A phenylalanine dominates this site: its broad, greasy ring sits on the target's surface, with its own backbone within reach of a partner. A binder has to cover the ring and satisfy the polar groups around it.

The target is an Rrf2 family transcriptional regulator from Chitinophagaceae, and the sequence shown may be one domain of it. The binder is a 93-residue minibinder built from three helices. Every structure and every binding outcome described here is computed; none has been measured in a laboratory.

Target sequence: MFFSKSFGYALRGILYIAACREQQAFVQTDSLAAELGVPRHFLGKVLKTLSRQGFLHSSKGQRGGFSVPPSVLERPLIELLAATDGLAIFHTCVLRLRSCDSKQPCPLHPHFSQVQEHIRAILTNNSIGSFLEPDKASLLRSLTVDEIVE
Starting binder sequence: SAAVQAFFRAILRKQLRFLKRLIARLEAGEELSADDYMEYSLAALLWRFFRHTGDPELRAVLAEFRPEMRRLLREARRLIREDRRRRRRRRRR

Modelled complex:
Amino acid sequence: MFFSKSFGYALRGILYIAACREQQAFVQTDSLAAELGVPRHFLGKVLKTLSRQGFLHSSKGQRGGFSVPPSVLERPLIELLAATDGLAIFHTCVLRLRSCDSKQPCPLHPHFSQVQEHIRAILTNNSIGSFLEPDKASLLRSLTVDEIVE
Amino acid sequence: SAAVQAFFRAILRKQLRFLKRLIARLEAGEELSADDYMEYSLAALLWRFFRHTGDPELRAVLAEFRPEMRRLLREARRLIREDRRRRRRRRRR
Repeated sequence: MFFSKSFGYALRGILYIAACREQQAFVQTDSLAAELGVPRHFLGKVLKTLSRQGFLHSSKGQRGGFSVPPSVLERPLIELLAATDGLAIFHTCVLRLRSCDSKQPCPLHPHFSQVQEHIRAILTNNSIGSFLEPDKASLLRSLTVDEIVE
Repeated sequence: SAAVQAFFRAILRKQLRFLKRLIARLEAGEELSADDYMEYSLAALLWRFFRHTGDPELRAVLAEFRPEMRRLLREARRLIREDRRRRRRRRRR
């Protein structure tokens, strides 16, 4: 698939934290889970991976949580996909009709190569932060299960 | 290319089917899971992403799907908000 659950939550998490940075320097895992409607345990695993991969800064202590360094918003989306899913989707022999008996090359190989190349280009040419434009409020409404302003 | 457009068209059709089923479930009074909310949110984010890229291959495909996708995303959001308000009132009784 184009987006895994892990990639989707990683992207949503980064964008939410970045969109809220003027109000909150760090966003706690429990807050983010509530706002995104995601089980806390699953989100915690995703955030830990992102922190280890350099997409988030974590902070210890009473008001700890996660923040998004501004430099991360300039990074291409393909780097986030690599961190959550790896890049095997772009190197796998697609349409393996021969999963158990393939002695014939897949006749759709050139068409799926074009799709893979196109998707790779989109993810390479668009930054993580590009989603924050033009309207952060609209983005937050897309990310949450409730109104941003209750 | 035709292959690229067919791929994106398939993704958008799958999202439309999901939204239609979600709306029907909400209208029937079904309580949605965290996974259901997640899938709605991802559909909305993907729609935003596709529109944001400005990709020429996607432009015509997005125009084809825009009226129904906008309608279903808006309707699902409305029903989700109504359902959450209804459940909060029940817990207070």

The phenylalanine is the target's F131. In the starting design, the binder's F49 lies against it, alongside the target's L77 and I122, while the side chain of the binder's R48 hydrogen-bonds to its backbone. Binder helix 1 runs along the target's H111, V115 and H118; helix 2 crosses the centre of the site; helix 3 reaches the target's tail, around V145 to E147.

Each mutant below carries several substitutions, made together on the current lead. Try to guess each verdict before reading it.

Mutant 1: L42F, M69L, R92A

L42 is on binder helix 2, against the target's G8. M69 and R92, both on helix 3, have no steady contact with the target. The substitutions put an aromatic ring at 42, swap one hydrophobic side chain for another at 69, and remove a positive charge at 92.

This mutant is expected to be a stronger binder than the starting design, and it becomes the current lead. F42 now covers the target's F7 as well as G8, and the binder's own F8 gains a contact with I119. The larger, aromatic F42 probably helps by covering more hydrophobic surface, though the three substitutions are not separated.

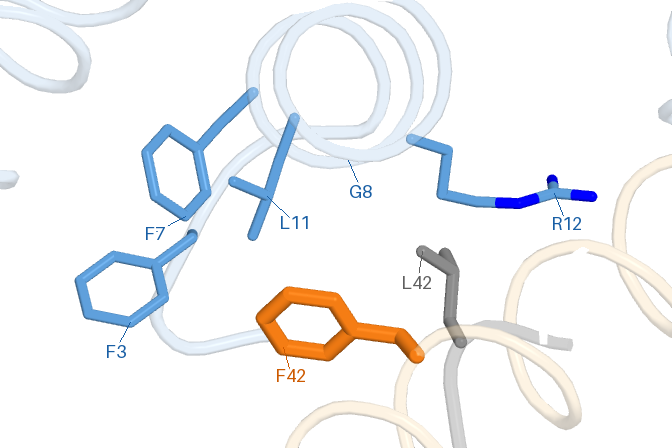
Close-up of L42F, with the old side chain in gray, the new one in orange and the target's residues, including F7 and G8, in blue. Throughout, dashed lines are the polar contacts of just the one model drawn; some don't hold up in repeat predictions, and the text doesn't count them.

Mutant 2: A3Q, F49Q, R81M

A3, on helix 1, rests on the target's H111. F49, on helix 2, is buried against L77, I122, N126 and F131. R81, on helix 3, forms a salt bridge with D146. Two of these positions become glutamine, and the arginine becomes methionine.

By the model, this mutant is far less likely to bind, so the current lead stays. The prediction no longer settles on a trustworthy pose, which leaves no new contacts to read. A likely factor is F49Q, which puts a polar side chain where a ring had covered hydrophobic residues.

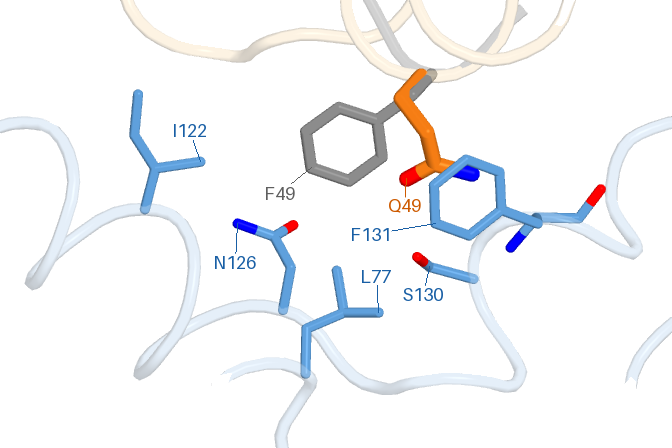
Close-up of F49Q, the variant laid onto the earlier design's pose, with the target's L77, I122, N126 and F131.

Mutant 3: A34Q, M38D, S41L

All three positions are on helix 2. A34 touches the target's P39, M38 lies over K5 and Y9, and S41 both hydrogen-bonds to R12 and rests against it. One substitution trades a hydrophobic side chain for a negative charge; another trades a polar one for a hydrophobic one.

The result is a far better predicted binder, and the new current lead. Q34 keeps P39 and adds a side-chain hydrogen bond to the backbone of G37. D38 hydrogen-bonds to Y9. L41 gives up its hydrogen bond to R12 but now covers R12, L143, T144 and V145. The inference is that each new side chain matches its surroundings better in polarity, but the gain belongs to the trio.

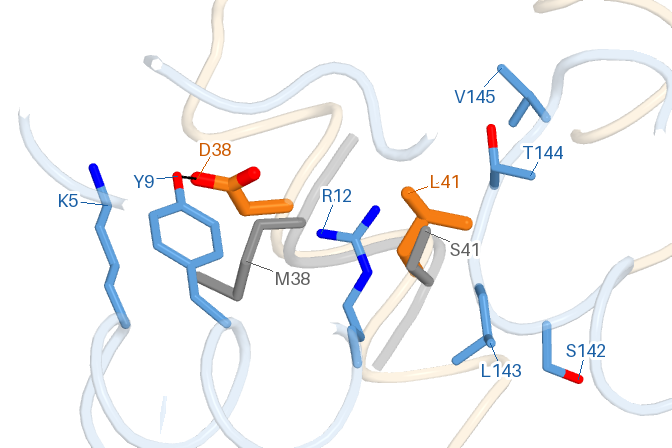
Close-up of S41L and M38D, with the target's K5, Y9, R12, L143 and V145 among the residues drawn.

Mutant 4: D38T, D55I, R88F

D38 is the aspartate now bonded to the target's Y9. D55, in the loop between helices 2 and 3, hydrogen-bonds to H118 and also touches I122. R88, on helix 3, forms a salt bridge with D146. Each substitution removes a charge.

This mutant is expected to be a much weaker binder than the current lead, which is kept. No confident placement emerges, so the new side chains cannot be assigned contacts. Losing three charged groups from a partly polar interface is a plausible cause; which loss matters most is unknown.

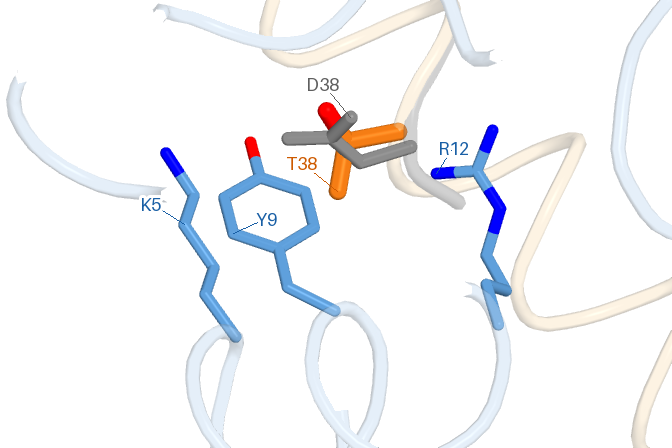
Close-up of D38T, the variant laid onto the earlier design's pose, with the target's K5, Y9 and R12.

Mutant 5: A43G, E57V, R81A

A43, on helix 2, has no steady target contact. E57, at the start of helix 3, sits against H118. R81, further along helix 3, rests on V145, hydrogen-bonds to its backbone and forms a salt bridge with E147. R81A therefore gives up visible polar contacts.

Even so, the model rates this mutant more likely to bind, and it replaces the current lead. V57 still covers H118, and A81 still touches V145. Elsewhere, D38 gains a salt bridge with K5 and V4 gains Q114, while F8 loses I119. The outcome suggests that R81's polar contacts were not essential in this context.

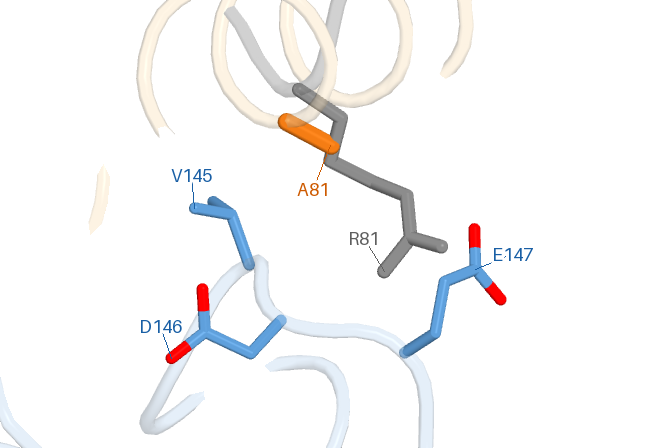
Close-up of R81A, with the target's V145, D146 and E147.

Mutant 6: E39I, L46M, R70D

E39 and L46 are on helix 2, and each makes only marginal contact: E39 with the target's M1, L46 with F131. R70, on helix 3, has no steady contact, so R70D reverses a charge away from the interface.

This is a better predicted binder than the current lead, and it takes over. M46 now sits firmly against F131, I39 has no steady contact, and D70 remains clear of the target. F7 gains F112, F8 regains I119 and F50 gains I122, while Y37 loses G37 and Y40 loses V145. The long, hydrophobic methionine may suit the ring of F131, but the other two substitutions cannot be excluded as contributors.

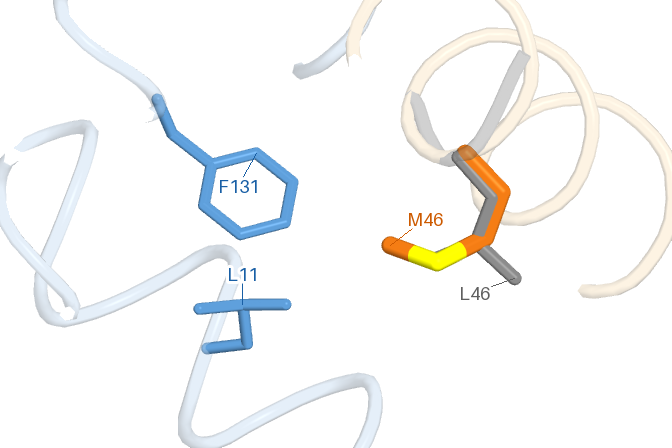
Close-up of L46M, with the target's L11 and F131.

Mutant 7: Q34K, F49L, D55Y

Q34 hydrogen-bonds to the backbone of the target's G37 and touches P39. F49 covers L77, I122, N126 and F131. D55 hydrogen-bonds to H118. The substitutions bring in a positive charge, a smaller hydrophobic side chain and a bulky aromatic one.

Here the expected binding is far weaker, and the current lead remains. The pose shifts. K34 keeps the G37 bond and adds one to Y9, and L49 still reaches the same four residues. Y55 spreads over Q114, V115 and H118, while V4 loses Q114 and H118, and F7 loses V115. Crowding by the larger Y55 is one possible reason. Counting contacts alone would have missed the fall.

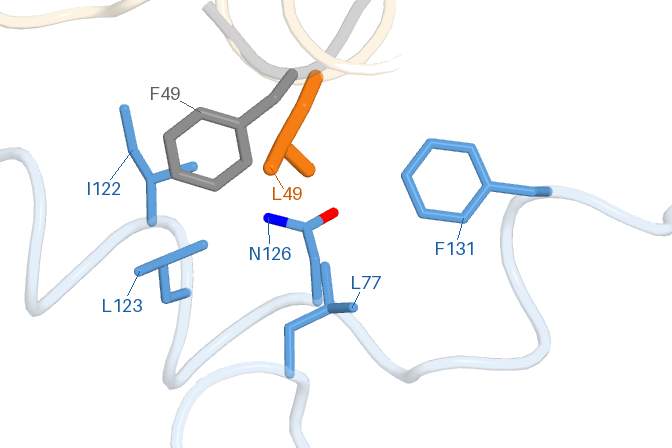
Close-up of F49L, the old binder laid onto the new pose, with the target's L77, I122, N126 and F131.

Mutant 8: Y37H, D55T, R77K

Y37, on helix 2, covers the target's V145. D55 holds its hydrogen bond to H118. R77, on helix 3, hydrogen-bonds to the backbone of R141 and T144 and lies along R141. All three replacements can still form hydrogen bonds.

The model considers this mutant much less likely to bind, and the current lead stands. Yet H37 keeps V145 and gains a bond to the backbone of G37, T55 keeps H118, and K77 keeps both backbone bonds. What disappears is modest: R77's packing along R141, F8's contact with I119 and L45's with S142. These contacts do not explain so large a drop.

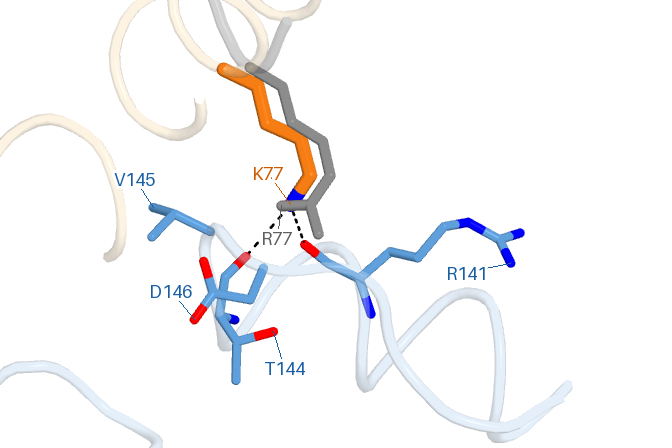
Close-up of R77K, with the target's R141, T144, V145 and D146.

Mutant 9: F7L, Q34E, R88K

F7, on helix 1, fits against the target's F2, F112 and V115. Q34 makes its bond to the G37 backbone and touches P39. R88 has no steady contact in this lead. The ring at 7 is lost, position 34 gains a negative charge, and position 88 keeps its positive one.

This is a far poorer predicted binder, so nothing is carried forward. The binding pose is too uncertain to interpret. Leucine is hydrophobic but smaller than phenylalanine and has no ring, which may leave F2 and F112 less well covered. Q34E could also contribute.

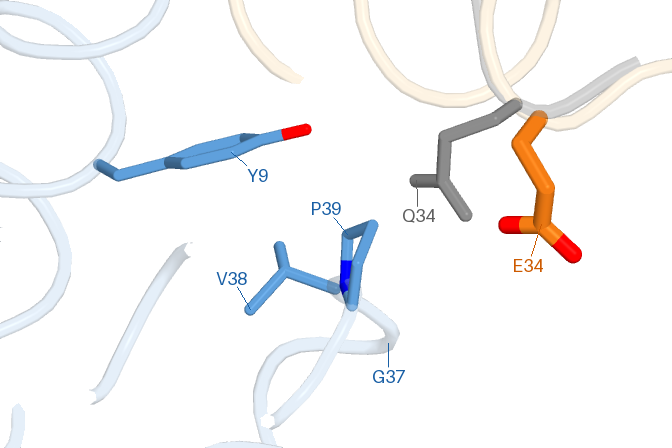
Close-up of Q34E, the variant laid onto the earlier design's pose, with the target's Y9, G37, V38 and P39.

Mutant 10: F42V, L45K, R84Y

F42 covers the target's F3, F7 and G8. One turn along helix 2, L45 is surrounded by L11, L15, F131, S142 and L143. R84, on helix 3, lies against V145. The substitutions shrink one hydrophobic side chain, charge another, and replace an arginine with an aromatic residue.

Predicted binding falls sharply, and the current lead is retained. Again there is no reliable pose. The simplest inference is that L45K places a charge among mostly hydrophobic neighbours, though F42V also removes a ring.

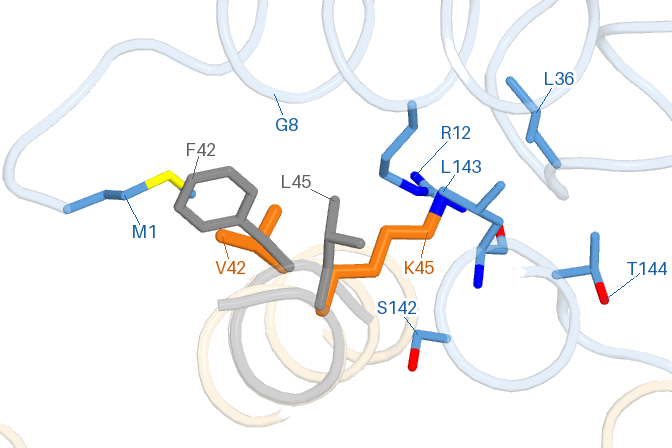
Close-up of L45K and F42V, the variant laid onto the earlier design's pose, with the target's G8, R12, S142 and L143 among the residues drawn.

Mutant 11: F7M, Q34L, V57H

F7 again faces F2, F112 and V115; Q34 holds the G37 backbone; V57 covers H118. Methionine keeps position 7 hydrophobic, leucine makes 34 hydrophobic, and histidine makes 57 polar.

The mutant is expected to bind far more weakly than the current lead, which does not change. With no dependable pose, the cause must be inferred. Q34L cannot make the side-chain hydrogen bond to G37, a plain loss, but the other two changes may matter as much.

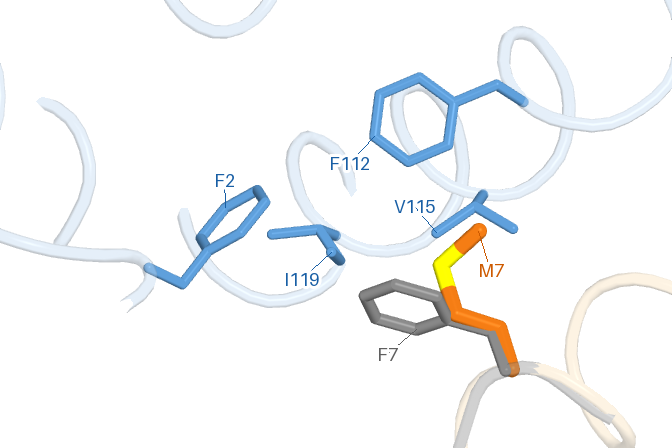
Close-up of F7M, the variant laid onto the earlier design's pose, with the target's F2, F112, V115 and I119.

Mutant 12: Q34L, F42I, F49I

All three positions are on helix 2. Q34 bonds to the G37 backbone, F42 covers F3, F7 and G8, and F49 covers L77, I122, N126 and F131. The substitutions replace one polar side chain and two rings with branched hydrophobic ones.

By the model, binding is much less likely, and the current lead holds. The pose is not resolved with confidence. Isoleucine preserves hydrophobicity but not the size or aromaticity of phenylalanine, so losing two rings together is a reasonable suspect.

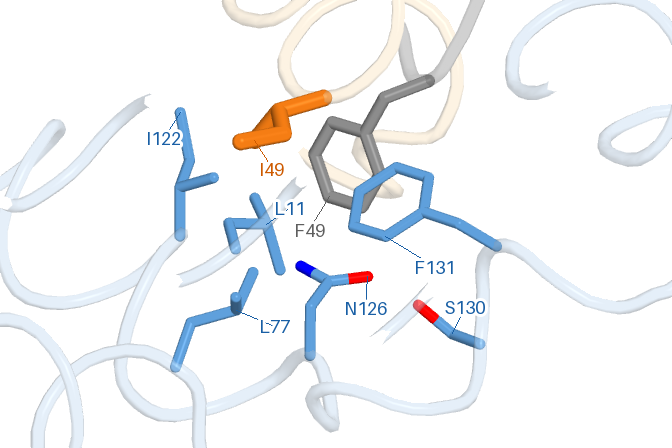
Close-up of F49I, with the target's L77, I122, N126 and F131 among the residues drawn.

Mutant 13: F7M, Y37K, R48G

F7 and Y37 keep their places against F2, F112 and V115, and against V145. R48, on helix 2, is the busiest polar residue: its side chain hydrogen-bonds to S138 and to the backbone of F131, E133 and D135, and it also rests on S138 and L139.

This mutant is a far worse predicted binder, and the current lead continues. No trustworthy complex is predicted. Glycine has no side chain to replace R48's hydrogen bonds, a likely but not isolated cause.

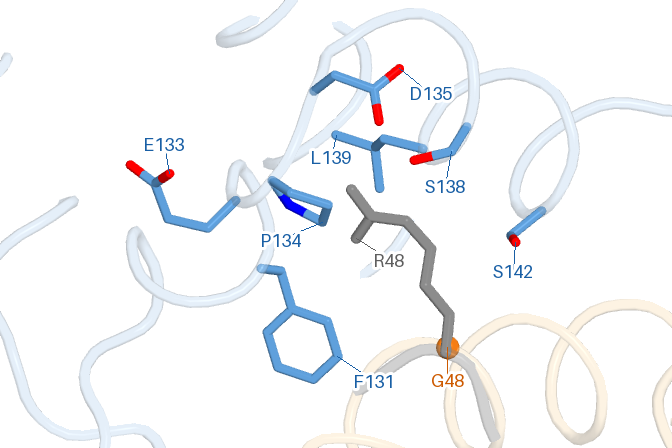
Close-up of R48G, the variant laid onto the earlier design's pose, with the target's F131, E133, D135, S138 and L139 among the residues drawn.

Mutant 14: A3K, F7V, R48K

A3 sits on H111, F7 on F2, F112 and V115, and R48 in its network around F131 and S138. R48K is the conservative substitution here, since it keeps the positive charge.

The prediction is nevertheless for much weaker binding, and the current lead survives. The pose is again unreliable. Lysine can form fewer hydrogen bonds than arginine, so charge alone may not be enough at 48; F7V and A3K remain equally open explanations.

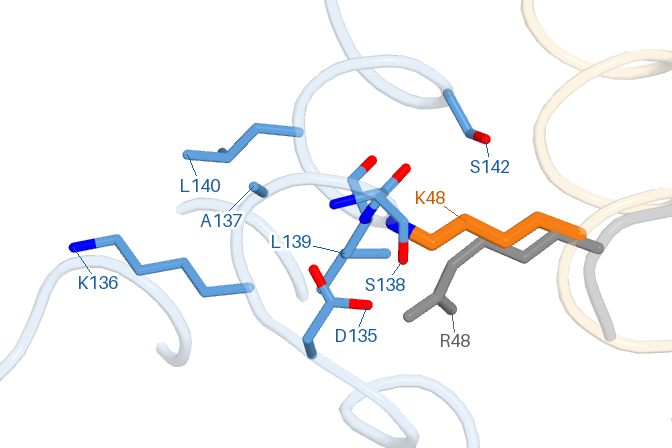
Close-up of R48K, the variant laid onto the earlier design's pose, with the target's D135, S138 and L139 among the residues drawn.

Mutant 15: Q34Y, F49H, A81N

Q34 and F49 have their usual contacts, with G37 and P39 and with the pocket around F131. A81 no longer has a steady contact. The substitutions place a ring at 34, a more polar ring at 49 and a polar side chain at 81.

This mutant is expected to be a far weaker binder, leaving the current lead in place. Y34 covers G37, V38 and P39 but loses the backbone bond. H49 keeps F131 and adds S130, yet loses L77, I122 and N126; N81 only grazes V145 and D146. D38 switches its salt bridge from K5 to R12 and loses Y9. The smaller, more polar H49 probably covers the hydrophobic pocket less well.

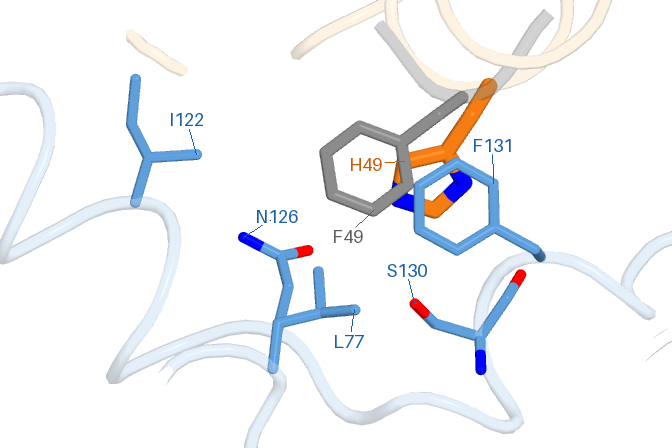
Close-up of F49H, with the target's L77, I122, N126, S130 and F131.

Mutant 16: Q34Y, H52W, D55S

Q34 is as before. H52, near the end of helix 2, rests on the target's E133 and P134. D55 hydrogen-bonds to H118. Two positions gain larger aromatic side chains, and the loop aspartate becomes a small, neutral serine.

The model makes this a poorer binder, by a plain rather than a large margin, and the current lead is unchanged. W52 keeps E133 and P134, and Y34 again covers G37, V38 and P39 without the backbone bond. S55 has only slight contact with H118, and D38 loses both K5 and Y9. The lost polar contacts are a plausible reason, shared among the substitutions.

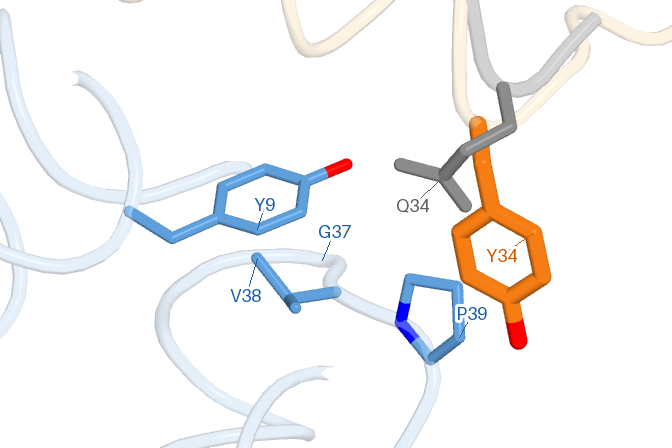
Close-up of Q34Y, with the target's Y9, G37, V38 and P39.

The overall best

The best design is mutant 6, which also contains the substitutions of mutants 1, 3 and 5. It is a far better predicted binder than the starting design.

Final binder sequence: SAAVQAFFRAILRKQLRFLKRLIARLEAGEELSQDDYDIYLFGALMWRFFRHTGDPVLRAVLAEFRPELDRLLREARRLIAEDRRRRRRRRAR

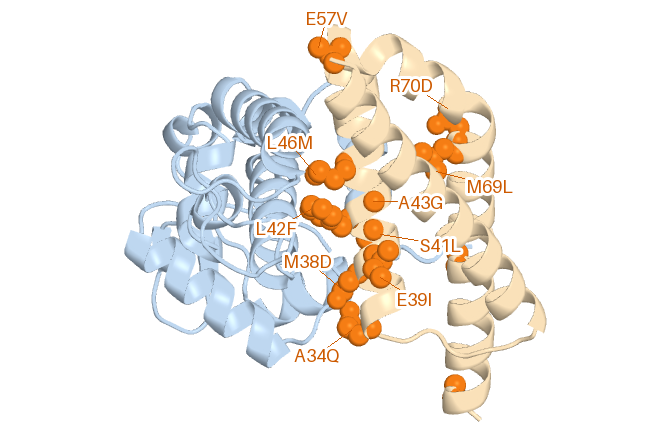
The whole final complex, target in pale blue and binder in pale orange, with the side chains that differ from the start as orange spheres.

What this target wants from a binder

The predictions favor an aromatic, hydrophobic core. Phenylalanine at 49 covers the pocket around F131, and every mutant replacing it, with Q, L, I or H, falls far behind. Phenylalanine at 7 shows the same pattern against L, M and V. At 42, phenylalanine arrives with a gain, and V and I appear in failures. Position 45 favors leucine; avoid a charge there. Since these substitutions always came in company, each lesson is strong as a pattern but not proven singly.

Around that core, the predictions favor precise polar contacts. Keep arginine at 48, where neither glycine nor lysine appears in a successful mutant. Glutamine at 34 reaches the G37 backbone; K, E, L and Y all accompany losses. Aspartate suits 38, near K5 and Y9, and 55, near H118, although T55 kept its hydrogen bond in a mutant that still fell.

Other positions are more tolerant or less clear. Leucine at 41 and methionine at 46 came with gains, as did valine at 57. Arginine at 81 can become alanine without a predicted penalty in that combination. Above all, avoid judging a substitution by its contacts alone: mutants 7 and 8 keep many and still rank far lower.